Engineering a nanobody against an RNA recognition motif

The target was a protostome protein containing an RNA recognition motif (RRM), and the sequence used may represent only one domain. The site combined aromatic and polar side chains on its strands with neighbouring loops and exposed arginines.

Target sequence: MILFLLGQSLGYGFVNYVRQEDALKAVSTLNGLRLQNKTIKVSFARPSSESIKGANLYVSGLPKSMSQPELENLFRPYGQIITSRILSDNITG

Starting nanobody: EVQLAESGGGLVEPGGSLRLSCAASGRISSIYDVGWGRQAPGKQRELVATIMRDGDIFYVDSVKGRFTISRDNAKNTVYLQMNSLKPEDTAVYYCNAERQISRGVYRISWGQGTQVTVSS

Folding the sequences together gives this model.
Amino acid sequence: MILFLLGQSLGYGFVNYVRQEDALKAVSTLNGLRLQNKTIKVSFARPSSESIKGANLYVSGLPKSMSQPELENLFRPYGQIITSRILSDNITG
Amino acid sequence: EVQLAESGGGLVEPGGSLRLSCAASGRISSIYDVGWGRQAPGKQRELVATIMRDGDIFYVDSVKGRFTISRDNAKNTVYLQMNSLKPEDTAVYYCNAERQISRGVYRISWGQGTQVTVSS
Repeated sequence: MILFLLGQSLGYGFVNYVRQEDALKAVSTLNGLRLQNKTIKVSFARPSSESIKGANLYVSGLPKSMSQPELENLFRPYGQIITSRILSDNITG
Repeated sequence: EVQLAESGGGLVEPGGSLRLSCAASGRISSIYDVGWGRQAPGKQRELVATIMRDGDIFYVDSVKGRFTISRDNAKNTVYLQMNSLKPEDTAVYYCNAERQISRGVYRISWGQGTQVTVSS
């Protein structure tokens, strides 16, 4: 097969920090930020009832053109990132 | 890679409940983030709920308090319990599983979808 279908961004992202303190700074600073006429929302995922409190952030309202590296760059100033990703529509998958 | 098969959709009156199931062909615990999305006719697919591989759970605001995502690792199955259904919840619901391939690179698989219709 010669062609790969690239998924389109759904405008949602996830960013996981090493430290919850850094995630708090990111939420307080970036929630409500305007990007390309969109307003992004940044909030915590709900922690599991028995696990160590996580630092997973959910991001919505991202411009569909934003790449994963661009998402990571936006969140990098607030702390060390374990993972970041953008949810995409993979129709062929 | 992983194959996903949704079931449990149907027609229900407003205020009713449905439980969706998503059977996976391979083991999905600990390596995959799993979740549900939905797509109404003419609209882009939207995220509904996700269980991260570390156990953290996220819901979009429109379903918080009404929907519950869970997983049964022994049965390799993901569930979506949907209560207090509204006509706005009408959509094809798709299960997904996503894992990191390398730093910053993720692969997502979506199921075939199951129709949920909420109408009076």

Residues are numbered sequentially along each chain, without an antibody numbering scheme. All structures and binding effects here were computed and would need testing by experiment. Each round mutated the template, the best nanobody so far, and was judged against it.

Round 1 changed Tyr59 to Glu in the binder's CDR2 loop, which was predicted to stabilize the complex. Tyrosine had packed against target Arg46, whereas glutamate formed a salt bridge with it, probably a better use of that positive charge. Binder Gly55 and Ile57 also gained contacts along the same target loop. This became the template.

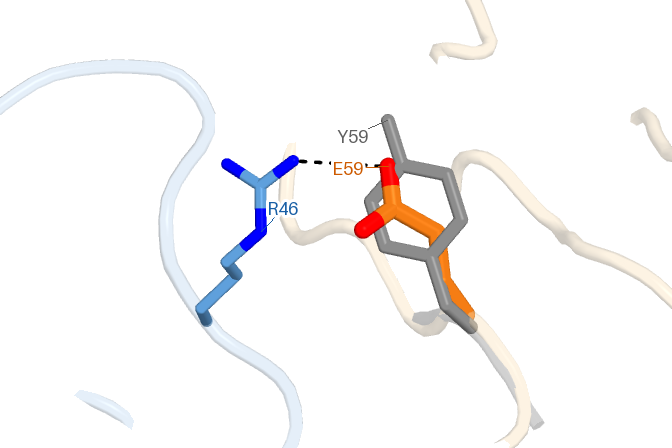
Tyr59 to Glu beside target Arg46, with the old side chain gray, the new one orange and target residues blue. Throughout, dashed lines are the polar contacts of just the one model drawn; the text follows the consensus of the predictions, so the two can differ.

In round 2, Asp56 to Gly in CDR2 was predicted to be neutral. Aspartate had rested against target Ala45 and hydrogen-bonded to target Asn56, while glycine only grazed them. The side chain seemed dispensable, but the template was unchanged.

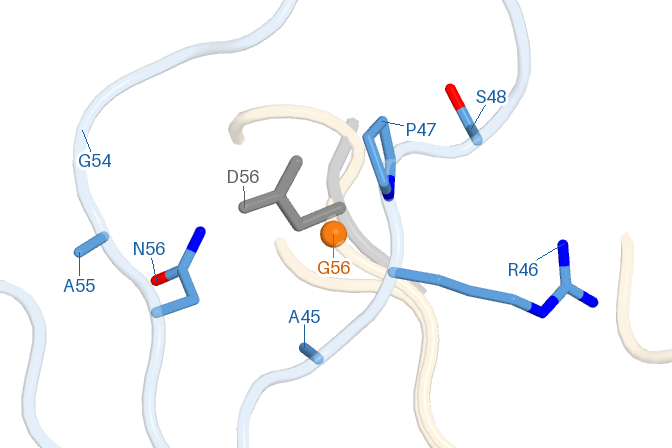
Asp56 to Gly near target Ala45, Arg46 and Asn56.

Round 3 replaced Asp33 with Ser in CDR1, and the result was expected to be a weaker binder. Aspartate had packed against target Arg85 and formed a salt bridge with it. Uncharged serine made no lasting contact, and new contacts from CDR3 apparently did not compensate.

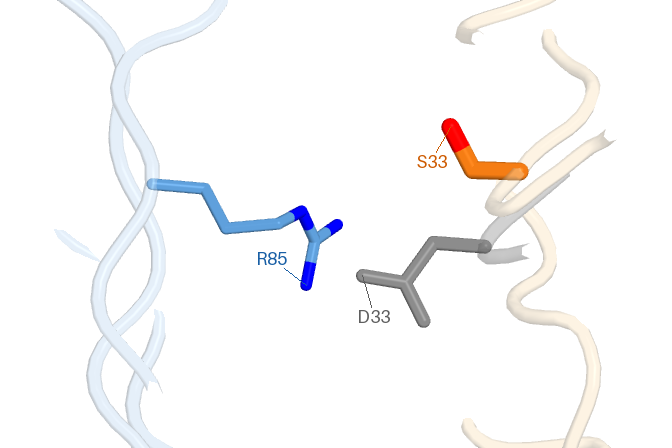
Asp33 to Ser beside target Arg85.

Round 4 combined Glu59 to Tyr with Arg99 to Lys in CDR3, a pair predicted to be harmful. The salt bridge to target Arg46 disappeared, along with the neighbouring contacts gained in round 1. Neither residue at binder position 99 engaged the target steadily, so the reversal at 59 was the likelier cause.

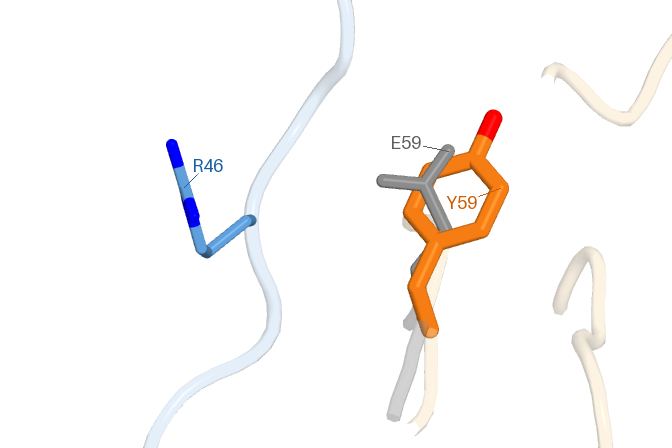
Glu59 to Tyr beside target Arg46.

Asp56 to Arg and Tyr106 to Ile, made together in round 5, were predicted to destabilize the complex severely. In the template, CDR3's Tyr106 lay against target Ser84 and Arg85 and hydrogen-bonded to the Ser84 backbone, which an isoleucine side chain cannot do. Arginine at 56 brought bulk and positive charge near target Arg46. Either could have mattered, but the mutant could not be placed reliably on the target.

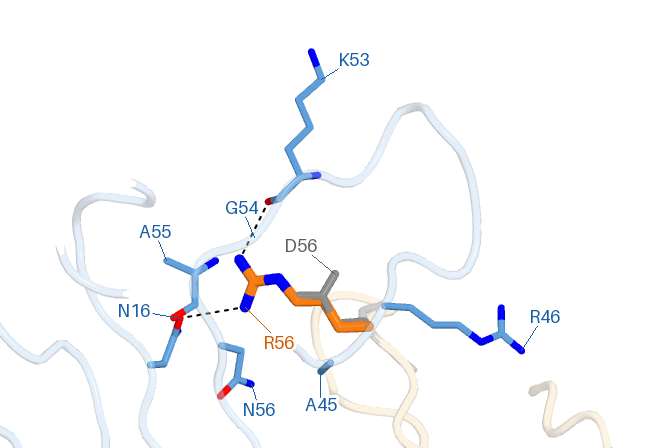
Asp56 to Arg near target Ala45, Arg46 and Asn56.

Round 6 paired Asp56 to Ser with Ile57 to Phe in CDR2, giving what was expected to be a stronger binder. Serine kept the hydrogen bond to target Asn56. Phenylalanine, like isoleucine, packed on target Arg46 and shared a backbone hydrogen bond with it. An aromatic ring can sit well against arginine, but neither mutation was tested alone. Both entered the template.

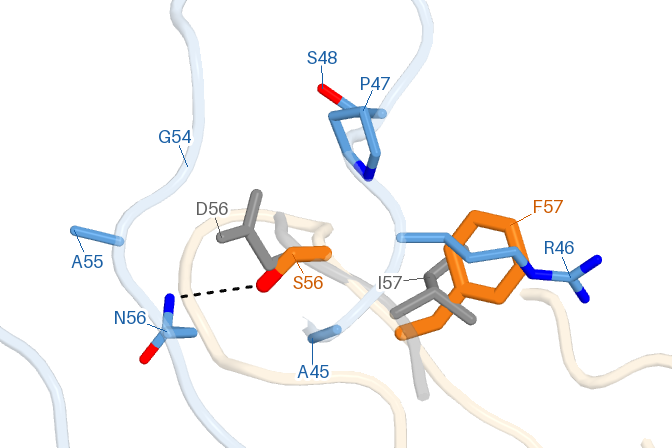
Asp56 to Ser and Ile57 to Phe near target Ala45, Arg46, Pro47 and Asn56.

Gly55 to Thr, in round 7, was predicted to be harmless but no help. Threonine hydrogen-bonded to target Ser48, which glycine had only brushed, while binder Met52 lost its packing on target Ala45. These CDR2 changes may have cancelled, and glycine stayed.

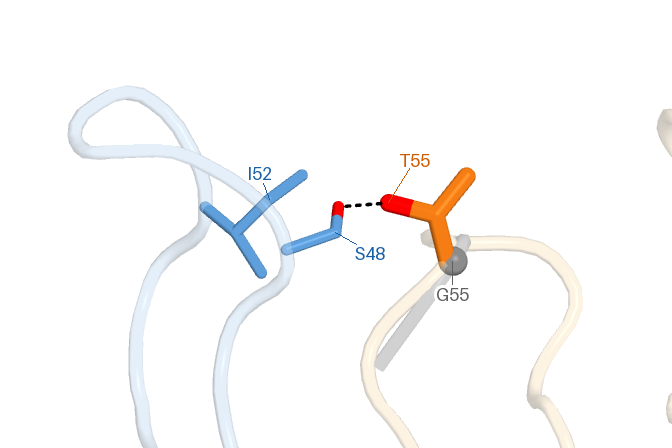
Gly55 to Thr near target Ser48 and Ile52.

Round 8 tried Asp33 to Ser on the newer template, and it was again predicted to be harmful. The salt bridge to target Arg85 gave way to a glancing contact, and the nanobody shifted on the target.

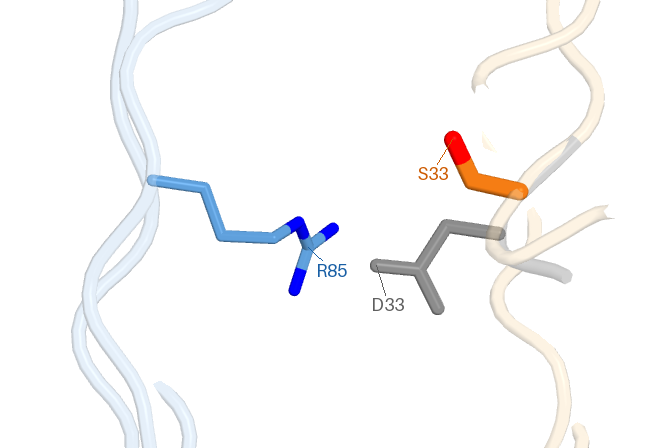
Asp33 to Ser beside target Arg85.

With Asp33 to Thr in round 9, the nanobody was expected to be a much weaker binder. Threonine scarcely reached target Arg85, binder Tyr106 lost its packing on target Ser84, and binder Arg103 lost a salt bridge to target Glu72. Since both hydroxyl-bearing replacements fared poorly, the negative charge was probably what this position needed.

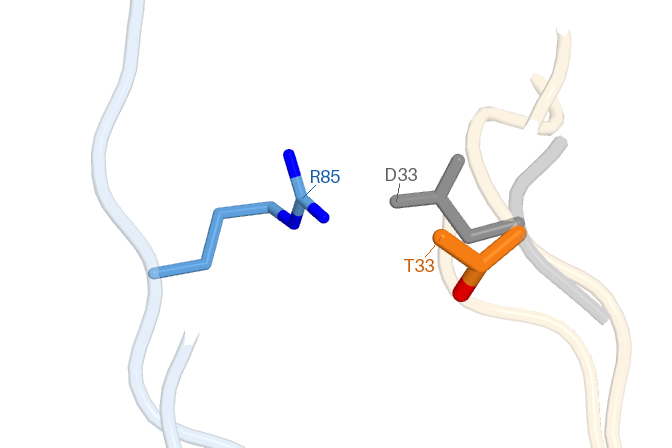
Asp33 to Thr beside target Arg85.

Round 10 changed Phe58 to Val in CDR2 and was predicted to be helpful. The ring had packed against target Phe14, Ala45 and Tyr58, and valine retained only the latter two. Binder Asp54 also lost a hydrogen bond to target Asn56. These losses did not explain the gain, although a compact hydrophobic group may have fitted more comfortably. Valine joined the template.

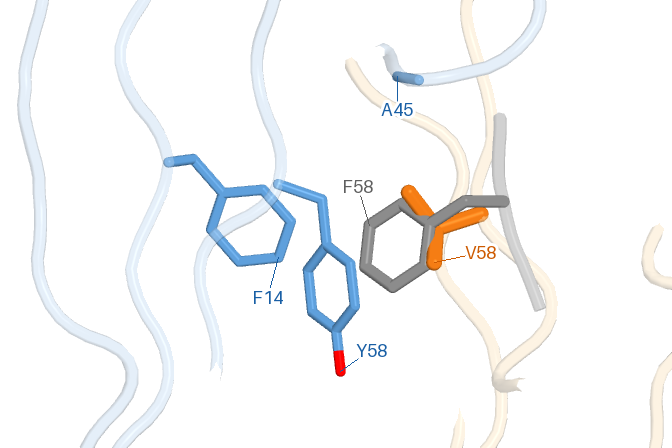
Phe58 to Val among target Phe14, Ala45 and Tyr58.

In round 11, Asp54 to Glu in CDR2 was predicted to leave stability about the same. The longer side chain hydrogen-bonded to target Asn56, which aspartate now hardly touched. An exposed hydrogen bond may gain little over one to water, and the mutation was not kept.

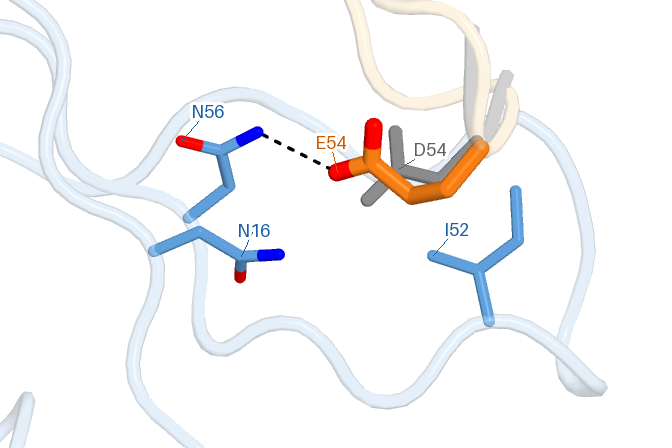
Asp54 to Glu near target Asn16, Ile52 and Asn56.

Ser56 to Ile followed in round 12 and was predicted to destabilize the complex. Serine made only light contacts in this template, whereas isoleucine packed against target Ala45, Arg46, Pro47, Ile52 and Asn56. Its bulk may have crowded this partly polar patch, and binder Trp110 lost its packing on target Asp89.

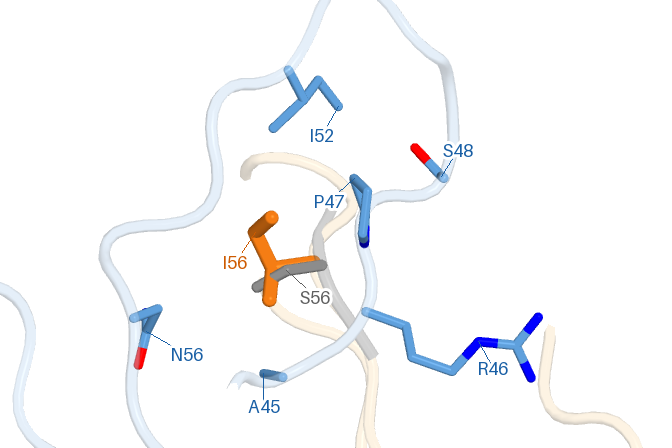
Ser56 to Ile near target Ala45, Arg46, Pro47, Ile52 and Asn56.

Round 13 joined Phe57 to Glu with Val58 to Phe, and a weaker binder was expected. Glutamate kept the backbone hydrogen bond and added a salt bridge to target Arg46, but gave up the ring's packing on Arg46 and Pro47. Phenylalanine at 58 met target Tyr58 without valine's contact to Ala45. That reversal of round 10 could itself account for the decline, leaving the glutamate's effect uncertain.

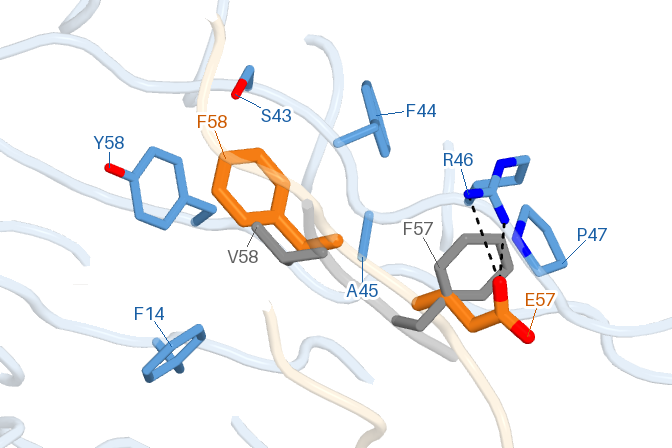
Phe57 to Glu and Val58 to Phe near target Phe14, Ala45, Arg46, Pro47 and Tyr58.

In round 14, Val58 to Thr was predicted to be very harmful. Threonine still packed on target Tyr58 but no longer on Ala45, and binder Leu47 lost its backbone hydrogen bond to target Tyr12. Threonine has nearly valine's shape, so the likely cost was a hydroxyl in hydrophobic surroundings.

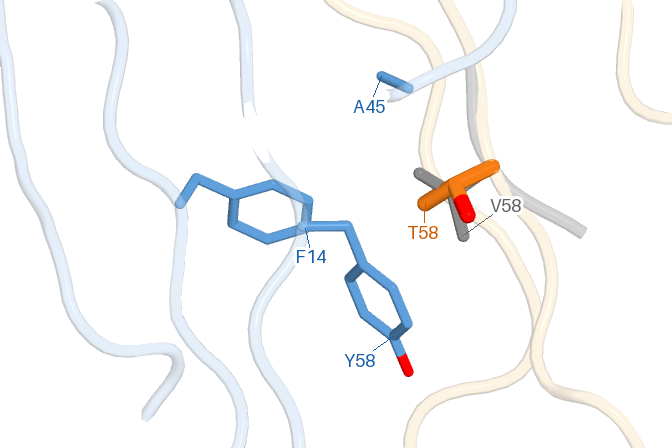
Val58 to Thr among target Phe14, Ala45 and Tyr58.

Round 15 shortened Val58 to Ala, which was also predicted to be harmful, though less so. Alanine likewise kept target Tyr58 and lost Ala45. It was nonpolar but probably too small to fill the space.

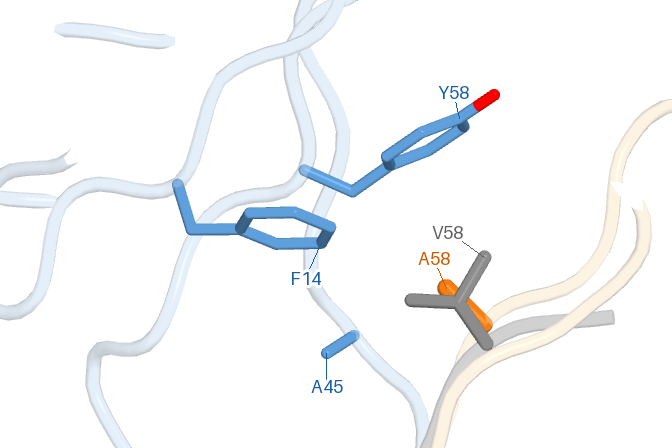
Val58 to Ala among target Phe14, Ala45 and Tyr58.

Round 16 introduced Asp33 to His and Asp54 to Leu, together predicted to destabilize the complex. Histidine packed on target Phe14 in place of the salt bridge to Arg85, while leucine, like the aspartate before it, made only marginal contact. Earlier rounds pointed to the lost salt bridge, though the two effects were not separated.

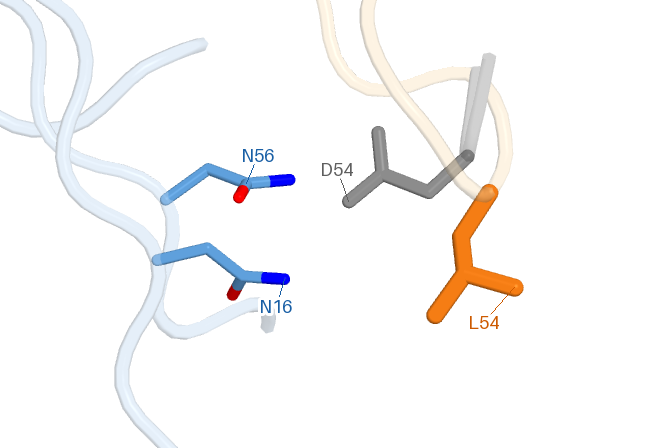
Asp54 to Leu near target Asn16 and Asn56.

The best design was the template from round 10, carrying Asp56 to Ser, Ile57 to Phe, Phe58 to Val and Tyr59 to Glu, all in CDR2. It was expected to be a much stronger binder than the starting nanobody, and its interface was modelled with confidence.

Final nanobody: EVQLAESGGGLVEPGGSLRLSCAASGRISSIYDVGWGRQAPGKQRELVATIMRDGSFVEVDSVKGRFTISRDNAKNTVYLQMNSLKPEDTAVYYCNAERQISRGVYRISWGQGTQVTVSS

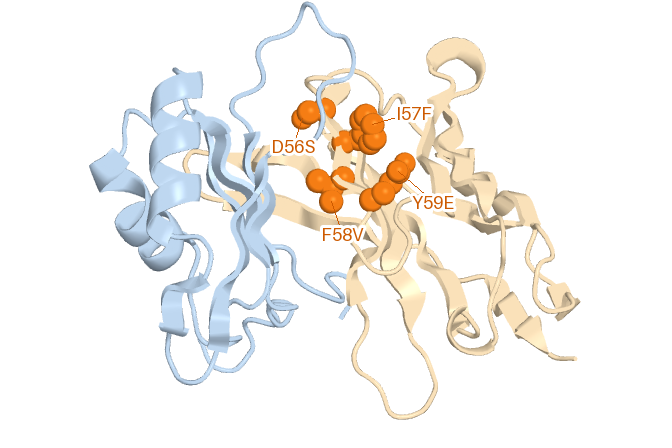
The final complex, with the target pale blue, the binder pale orange and side chains that differ from the start as orange spheres.

The predictions favored a binder that met target Arg85 and Arg46 with acidic side chains, from Asp33 and Glu59 respectively. They favored a compact hydrophobic valine at binder position 58, against target Ala45 and Tyr58, and a small residue at 56 alongside Phe57, which lay on target Arg46 and Pro47. Other binder contacts were not tested individually: Glu98 and Tyr106 at target Arg85, Leu47 and Met52 on the target's aromatic strands, and Trp110 against target Leu10 and Asp89. The predictions argued against removing the charge at 33 or 59, adding bulk at 56, and placing a polar, smaller or much larger side chain at 58. Extra hydrogen bonds from 54 or 55 offered no predicted gain.